Mutating a nanobody against a HARE-type helix-turn-helix domain

The surface covered by this nanobody lay mostly along one helix of the target, an HTH HARE-type domain-containing protein from Mycoplasmatota, with an acidic patch beside it. All structures and effects on binding described here were computed by a structure prediction model, not measured in a laboratory.

Target sequence: MKTMLDLAIEFLSENKDQDYEFDQIFNHVEENLKSSWEANFVSDRNNYEQVRTKKLGELYRLLTVDGSFIRTHEGLWQLNQQKFN

Starting nanobody: QVQLQESGGGLVQAGGSLRLSCAASGNTFNIFLMGWYRQAPGKERELVASIVDESNTKYADSVKGRFTISRDNAKNTVYLQMNSLKPEDTAVYYCAAKSVFSSSYDFDDEDAYDYWGQGTQVTVSS

In silico complex, binder last:
């Protein structure tokens, strides 16, 4: 099963001609993991929207702290090309 | 260390519009969530709107359809466009921000917002 990290790298690798907004990366991650999030985290006390909110924060933190990603001065995201040469 | 600076508050007639701005400065790299809270005299502070990036937003029910939050990531600035203002919107409006290191990623978990502005007064006359 692919992780958030795998999917973020995959998305940016396939689309390296432009930089992307966080929301675009999150949409790709969500499309691929929604069923897993519903199965593993949604409950009577924790609806999908609450789960999704936590996943937004988790992905943003991952992009910010992981050396695989660079945030541009326009606030967009790209791969750290030095890490993937 | 992040500093938040609000602007755009003031006095406006009912039915009018205002646009609030909040500029973040300092180490803004880690700022995940930006938003607006408000507090009227004698009332608890409440979330008005918050945003991640461009499209992941949350609004209070009382402002939905009248207020629009937006964020300029290049300027590290969040805006609140307030239309169709009512006297009930009178409050001090606070910019707030949450870092990726916060204890909670929930949009409306007030206690988890790490940084707060000084507030700007919005007064809506009838």

Numbering is sequential along each chain, rather than by an antibody scheme. At the start, the binder's CDR1 and CDR3 lay against the target's helical stretch from T53 to V65, while CDR2 reached target E21, F22, D23, R52 and L56. Each variant was made from, and compared with, the best design so far, called the parent sequence. Mutations always refer to the binder.

With S55->R in CDR2, predicted affinity rose. The serine had hydrogen bonded to target D23, whereas arginine packed against it and formed a salt bridge. Binder D53 lost its contacts with target F22 but also its proximity to the like-charged E21. A positive charge probably suited this meeting of acidic surfaces. The variant became the parent sequence.

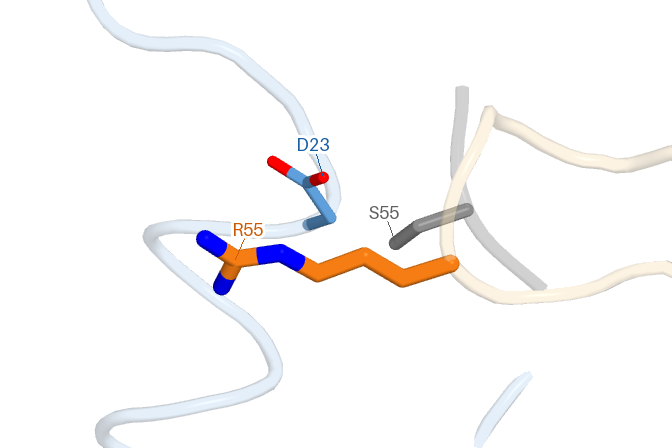
S55->R beside target D23, with the old side chain in gray, the new one in orange and the target in blue. Each close-up shows one of several predicted models, with close polar atoms joined by dashes; the text counts only contacts that most of the models share.

N30->T/Y105->S was predicted to bind far worse. Position 30 in CDR1 only grazed target T64 either way. In CDR3, Y105 had lain on target G57 and E58, while serine met T53 instead. Glycine leaves room for a ring to lie close to a helix, so losing that cover was a plausible cause, though the mutations were not separated.

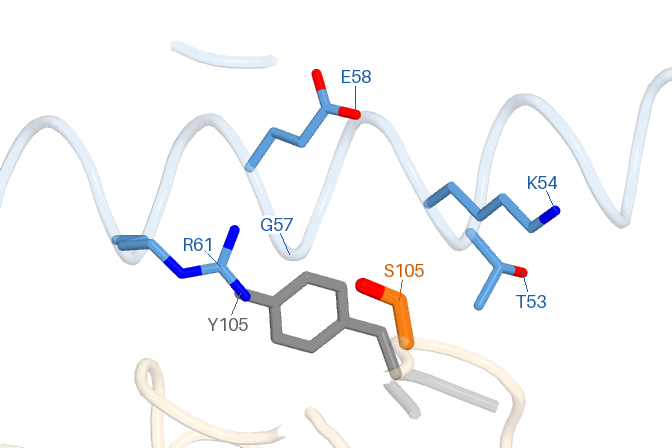
Y105->S with target T53, K54, G57, E58 and R61.

For Y105->F/F107->P, the modelled interface deteriorated. The new ring at 105 rested on target G57 and R61, but proline hardly reached T53, where F107 had covered both T53 and L56. Binder V52 also left target Y60. Lost hydrophobic packing may have been responsible, but neither mutation could be blamed alone.

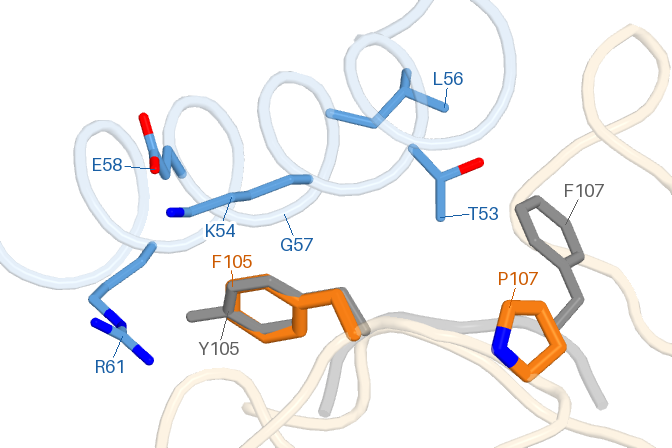
Y105->F/F107->P with target T53, L56, G57 and R61.

Predicted affinity fell sharply with F29->Y/F107->L. The two phenylalanines had contacted target T64 and the T53/L56 patch, respectively. The variant could not be placed reliably on the target, leaving no new contacts to interpret.

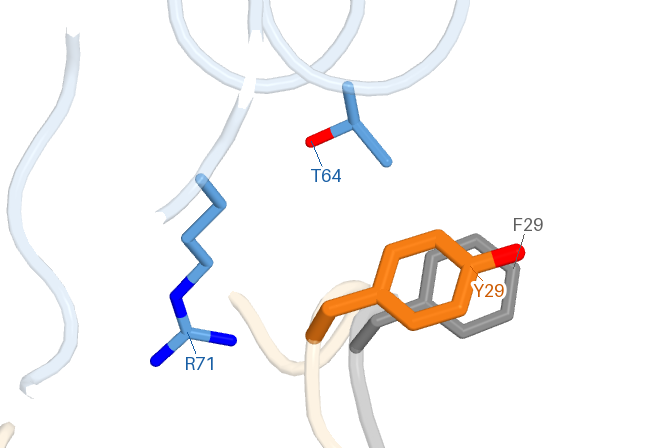
F29->Y near target T64 and R71.

F32->Y in CDR1 improved the modelled interface. Tyrosine kept the ring against target G57 and Y60 but gave up L56. Elsewhere, binder V100 gained target T64 and binder A74 left target E74. These shifts did not clearly explain the gain, although the added hydroxyl offered a hydrogen-bonding group. The mutation was carried forward.

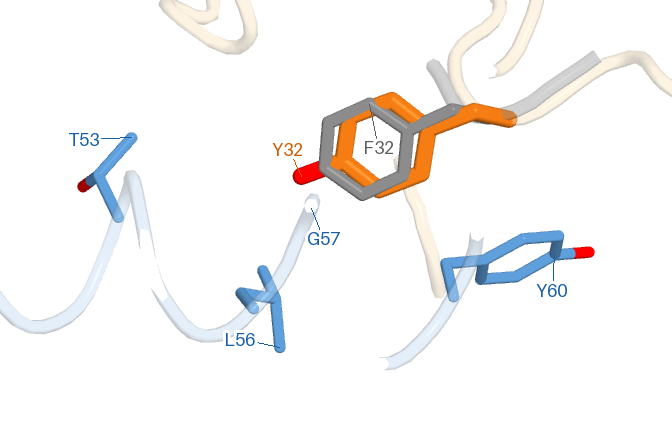
F32->Y with target L56, G57 and Y60.

After N56->A, predicted affinity was much lower. This CDR2 asparagine had hydrogen bonded to target R52 and packed against L56, and with alanine no dependable pose emerged. A methyl group cannot make that bond, which suggested that the amide helped anchor the loop.

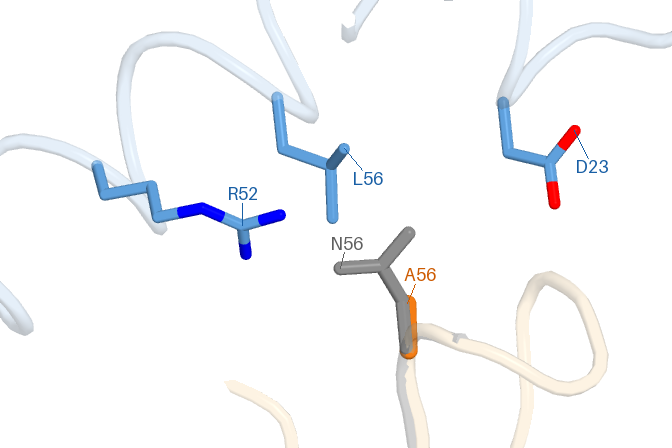
N56->A laid onto the parent pose, with target D23, R52 and L56.

The modelled interface deteriorated badly with Y32->T/V100->I. Binder Y32 had covered target G57 and Y60, and V100 in CDR3 had sat against Y60, R61 and T64. The variant's placement was uncertain. Removing a ring or crowding the valine's site could each have disturbed the packing around target Y60.

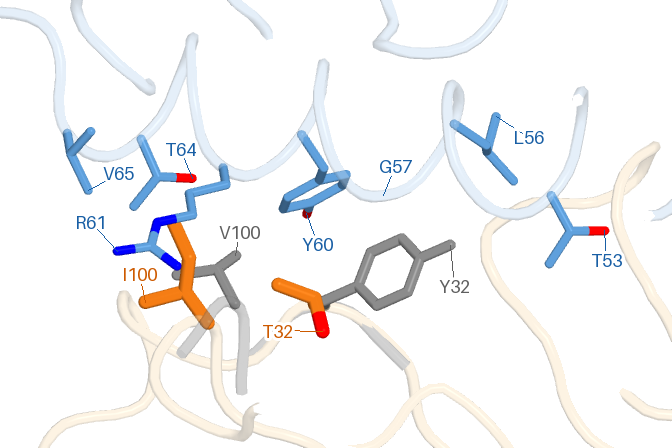
Y32->T/V100->I laid onto the parent pose, with target G57, Y60, R61 and T64.

Y105->E/F107->N lowered predicted affinity greatly. The two rings had covered target K54, G57 and E58, and T53 and L56, respectively. Their polar replacements gave no trustworthy pose. Much nonpolar surface was lost, and glutamate may also have been repelled by target E58.

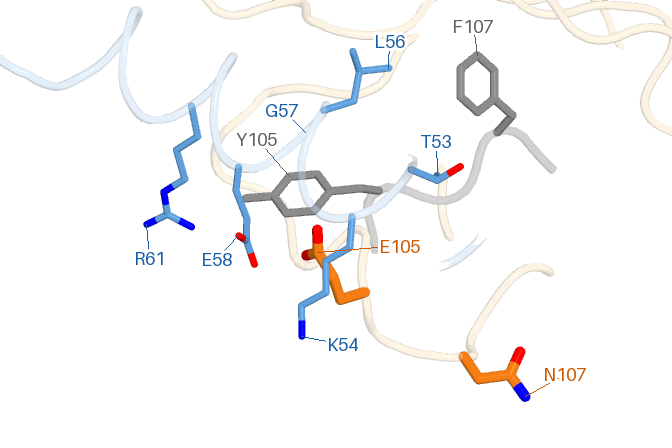
Y105->E/F107->N laid onto the parent pose, with target T53, L56, G57 and E58.

I31->K/D106->Q was also predicted to bind much worse. The original residues had only brushed target Y60 and T53, respectively, yet the variant had no reliable pose. Such light contacts did not explain the loss, and an effect on loop shape remained conjecture.

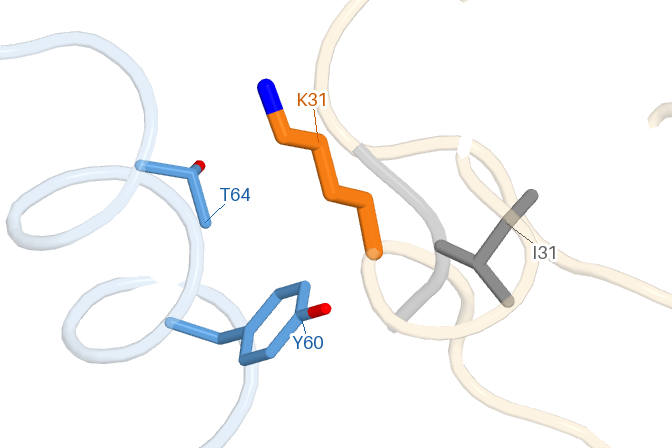
I31->K near target Y60 and T64.

With F107->M alone, predicted affinity fell steeply. Methionine scarcely touched target T53 and no longer packed on L56, both of which the phenylalanine had covered. Hydrophobic character was apparently not enough, and a broad, rigid ring seemed to fit better than a flexible chain.

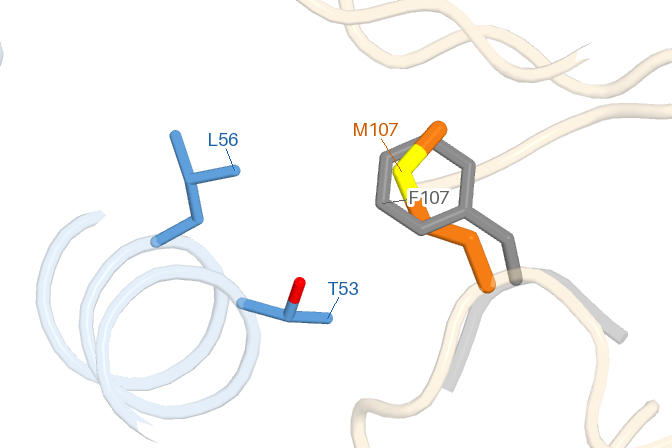
F107->M with target T53 and L56.

Predicted affinity was higher for E54->V/Y105->F. Binder E54 had made no steady contact, and valine just grazed target D23. F105 kept target G57 and E58 while exchanging K54 for R61. That arginine gained a hydrogen bond to the backbone of binder V100 and lost its contact with binder F101. Removing a negative charge near the acidic patch and resettling the ring could both have helped, and the pair entered the parent sequence together.

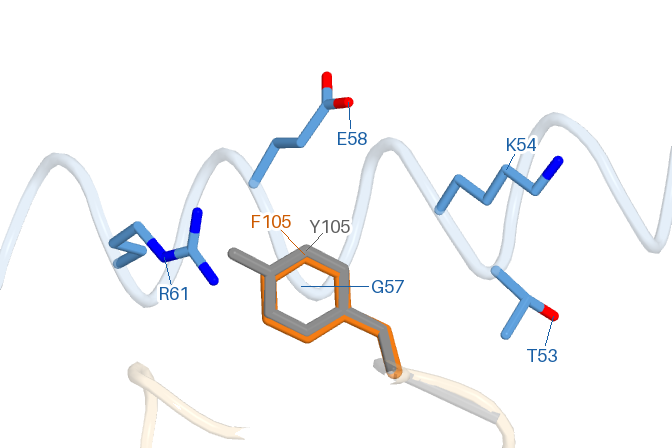
Y105->F with target K54, G57, E58 and R61.

F29->W/F101->L made the modelled interface deteriorate markedly. Tryptophan packed on target T64, which F29 had by then only skimmed. However, binder F101 had rested on target V65, and leucine merely brushed R61. Uncovering V65 may have outweighed the added contact, though the two effects were not isolated.

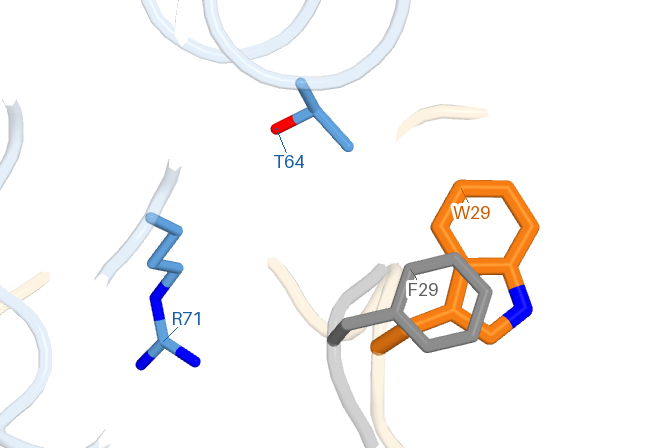
F29->W near target T64 and R71.

S104->D left predicted affinity essentially unchanged. Neither side chain at this CDR3 position made steady contact with the target, which probably explained the tolerance. The parent sequence kept serine.

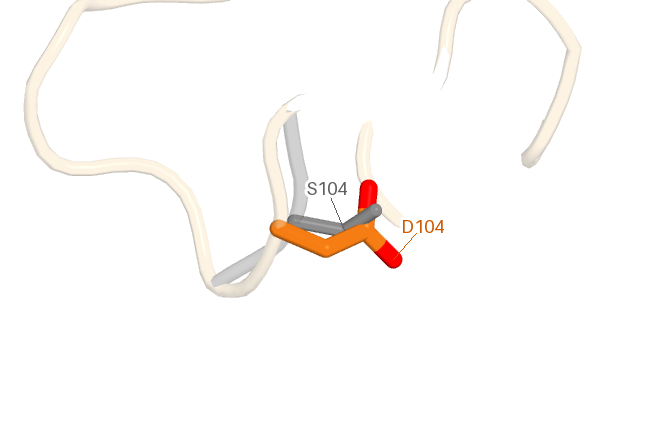
S104->D, with no target residue close enough to be drawn.

Predicted affinity was far lower with V52->M in CDR2. Valine had fitted against target F22 and Y60. Methionine kept both and reached L56 too, but binder F107 lost its contact with L56. The longer chain seemed to intrude on a neighbor's place.

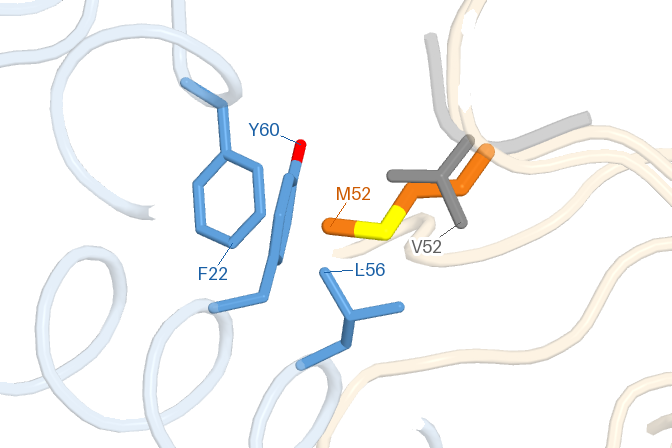
V52->M with target F22, L56 and Y60.

D53->S/S103->E was predicted to bind worse. Binder D53 had sat against the like-charged target D23, whereas serine hydrogen bonded to D23 and packed on F22. Position 103 made no steady contact either way. Despite new backbone hydrogen bonds from CDR2 to target D23, binder R55 lost its salt bridge, a possible cause that this pair could not establish.

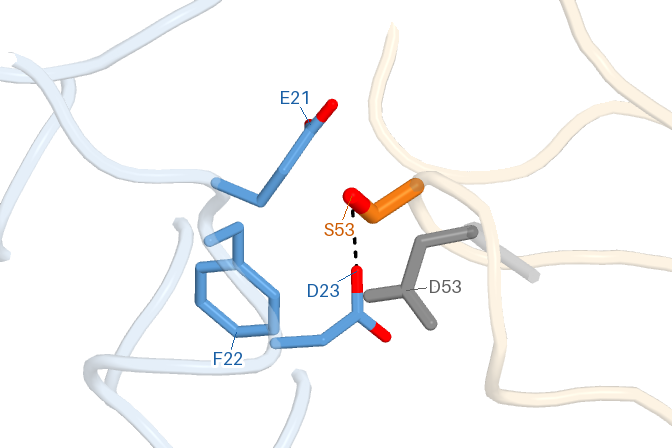
D53->S with target E21, F22 and D23.

For D53->Q alone, predicted affinity fell a long way. Glutamine left target D23 for F22 and Y60, and binder V52 lost both rings. The R55 salt bridge disappeared again, and new contacts by binder F29 and V54 did not compensate. Despite its charge, D53 may have held CDR2 in a favorable arrangement.

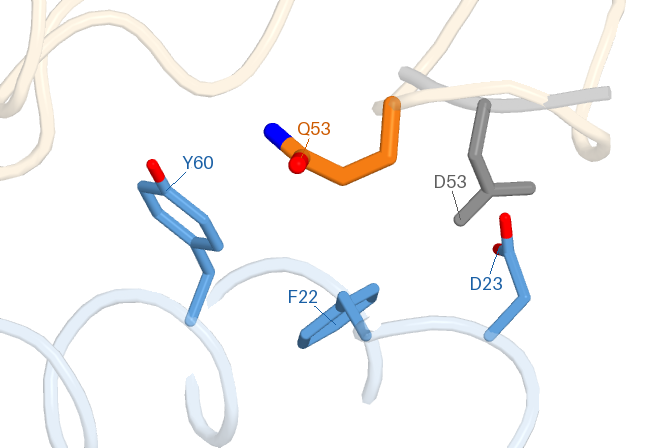
D53->Q with target F22, D23 and Y60.

The modelled interface deteriorated with V100->T. Threonine preserved the packing on target Y60 and R61 and the backbone hydrogen bond to R61, but lost T64. The two side chains are similar in shape, so the site appeared to prefer a methyl to a hydroxyl.

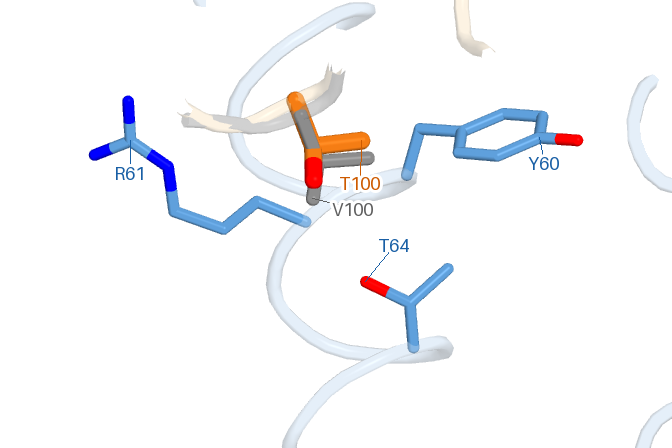
V100->T with target Y60, R61 and T64.

N30->D/F105->M was predicted to bind considerably worse. Position 30 still only grazed target T64. Methionine retained target G57 but lost the ring's contacts with E58 and R61. Reduced coverage was a likely contributor, although the new charge at 30 could not be excluded.

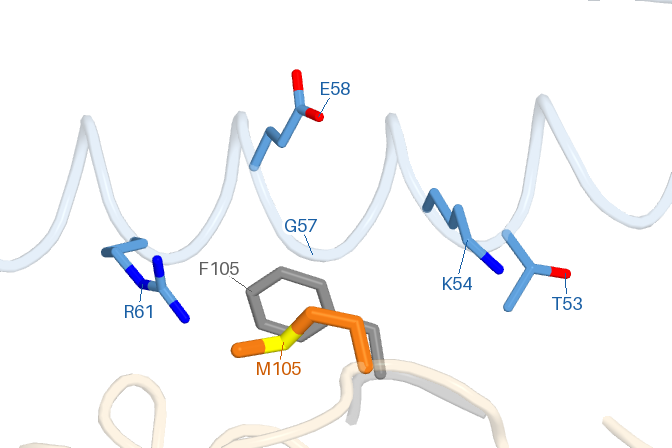
F105->M with target G57, E58 and R61.

With F105->H, predicted affinity dropped sharply. Histidine likewise kept only target G57, giving up E58 and R61. New contacts from binder F29 to target R71 and from binder D53 to the target D23 backbone did not make up for it. The smaller, more polar ring seemed unable to span this surface.

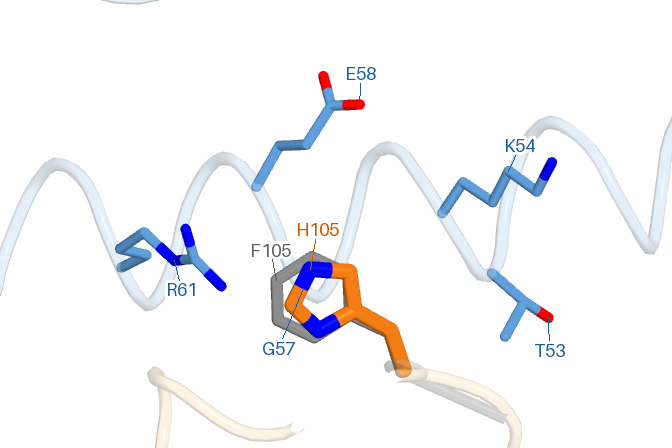
F105->H with target G57, E58 and R61.

The best design overall carried F32->Y/E54->V/S55->R/Y105->F and was predicted to bind far better than the starting nanobody. Its interface was modelled with confidence and included a hydrogen bond from binder Y32 to the backbone of target G57.

Final nanobody: QVQLQESGGGLVQAGGSLRLSCAASGNTFNIYLMGWYRQAPGKERELVASIVDVRNTKYADSVKGRFTISRDNAKNTVYLQMNSLKPEDTAVYYCAAKSVFSSSFDFDDEDAYDYWGQGTQVTVSS

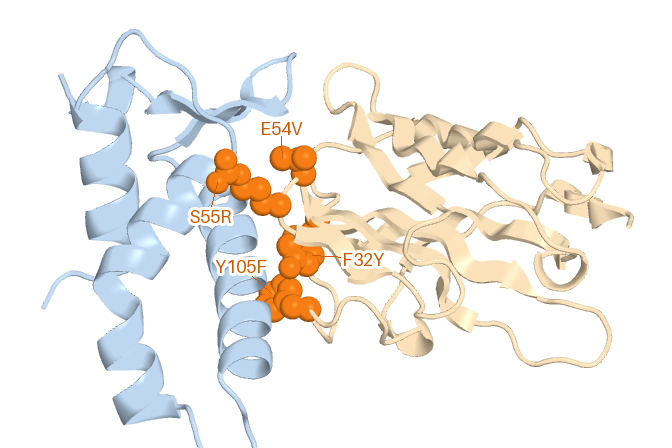
The final complex, with the target in pale blue, the binder in pale orange and the side chains that differ from the start as orange spheres.

Along the target helix, the predictions favored aromatic rings on the binder: Y32 over G57 and Y60, F105 across G57, E58 and R61, and F107 on T53 and L56. F101 covered target V65, though it was never changed alone. Compact valines were preferred at binder 52, against target F22 and Y60, and at 100, against target Y60, R61 and T64. On the polar side, the predictions favored binder R55 paired with target D23, the N56 amide bonded to target R52, and keeping D53 despite its apparent charge conflict. They weighed against smaller or more flexible replacements for the rings at 105 and 107, a longer side chain at 52, a polar one at 100, and changes that added contacts while displacing existing packing or breaking the salt bridge.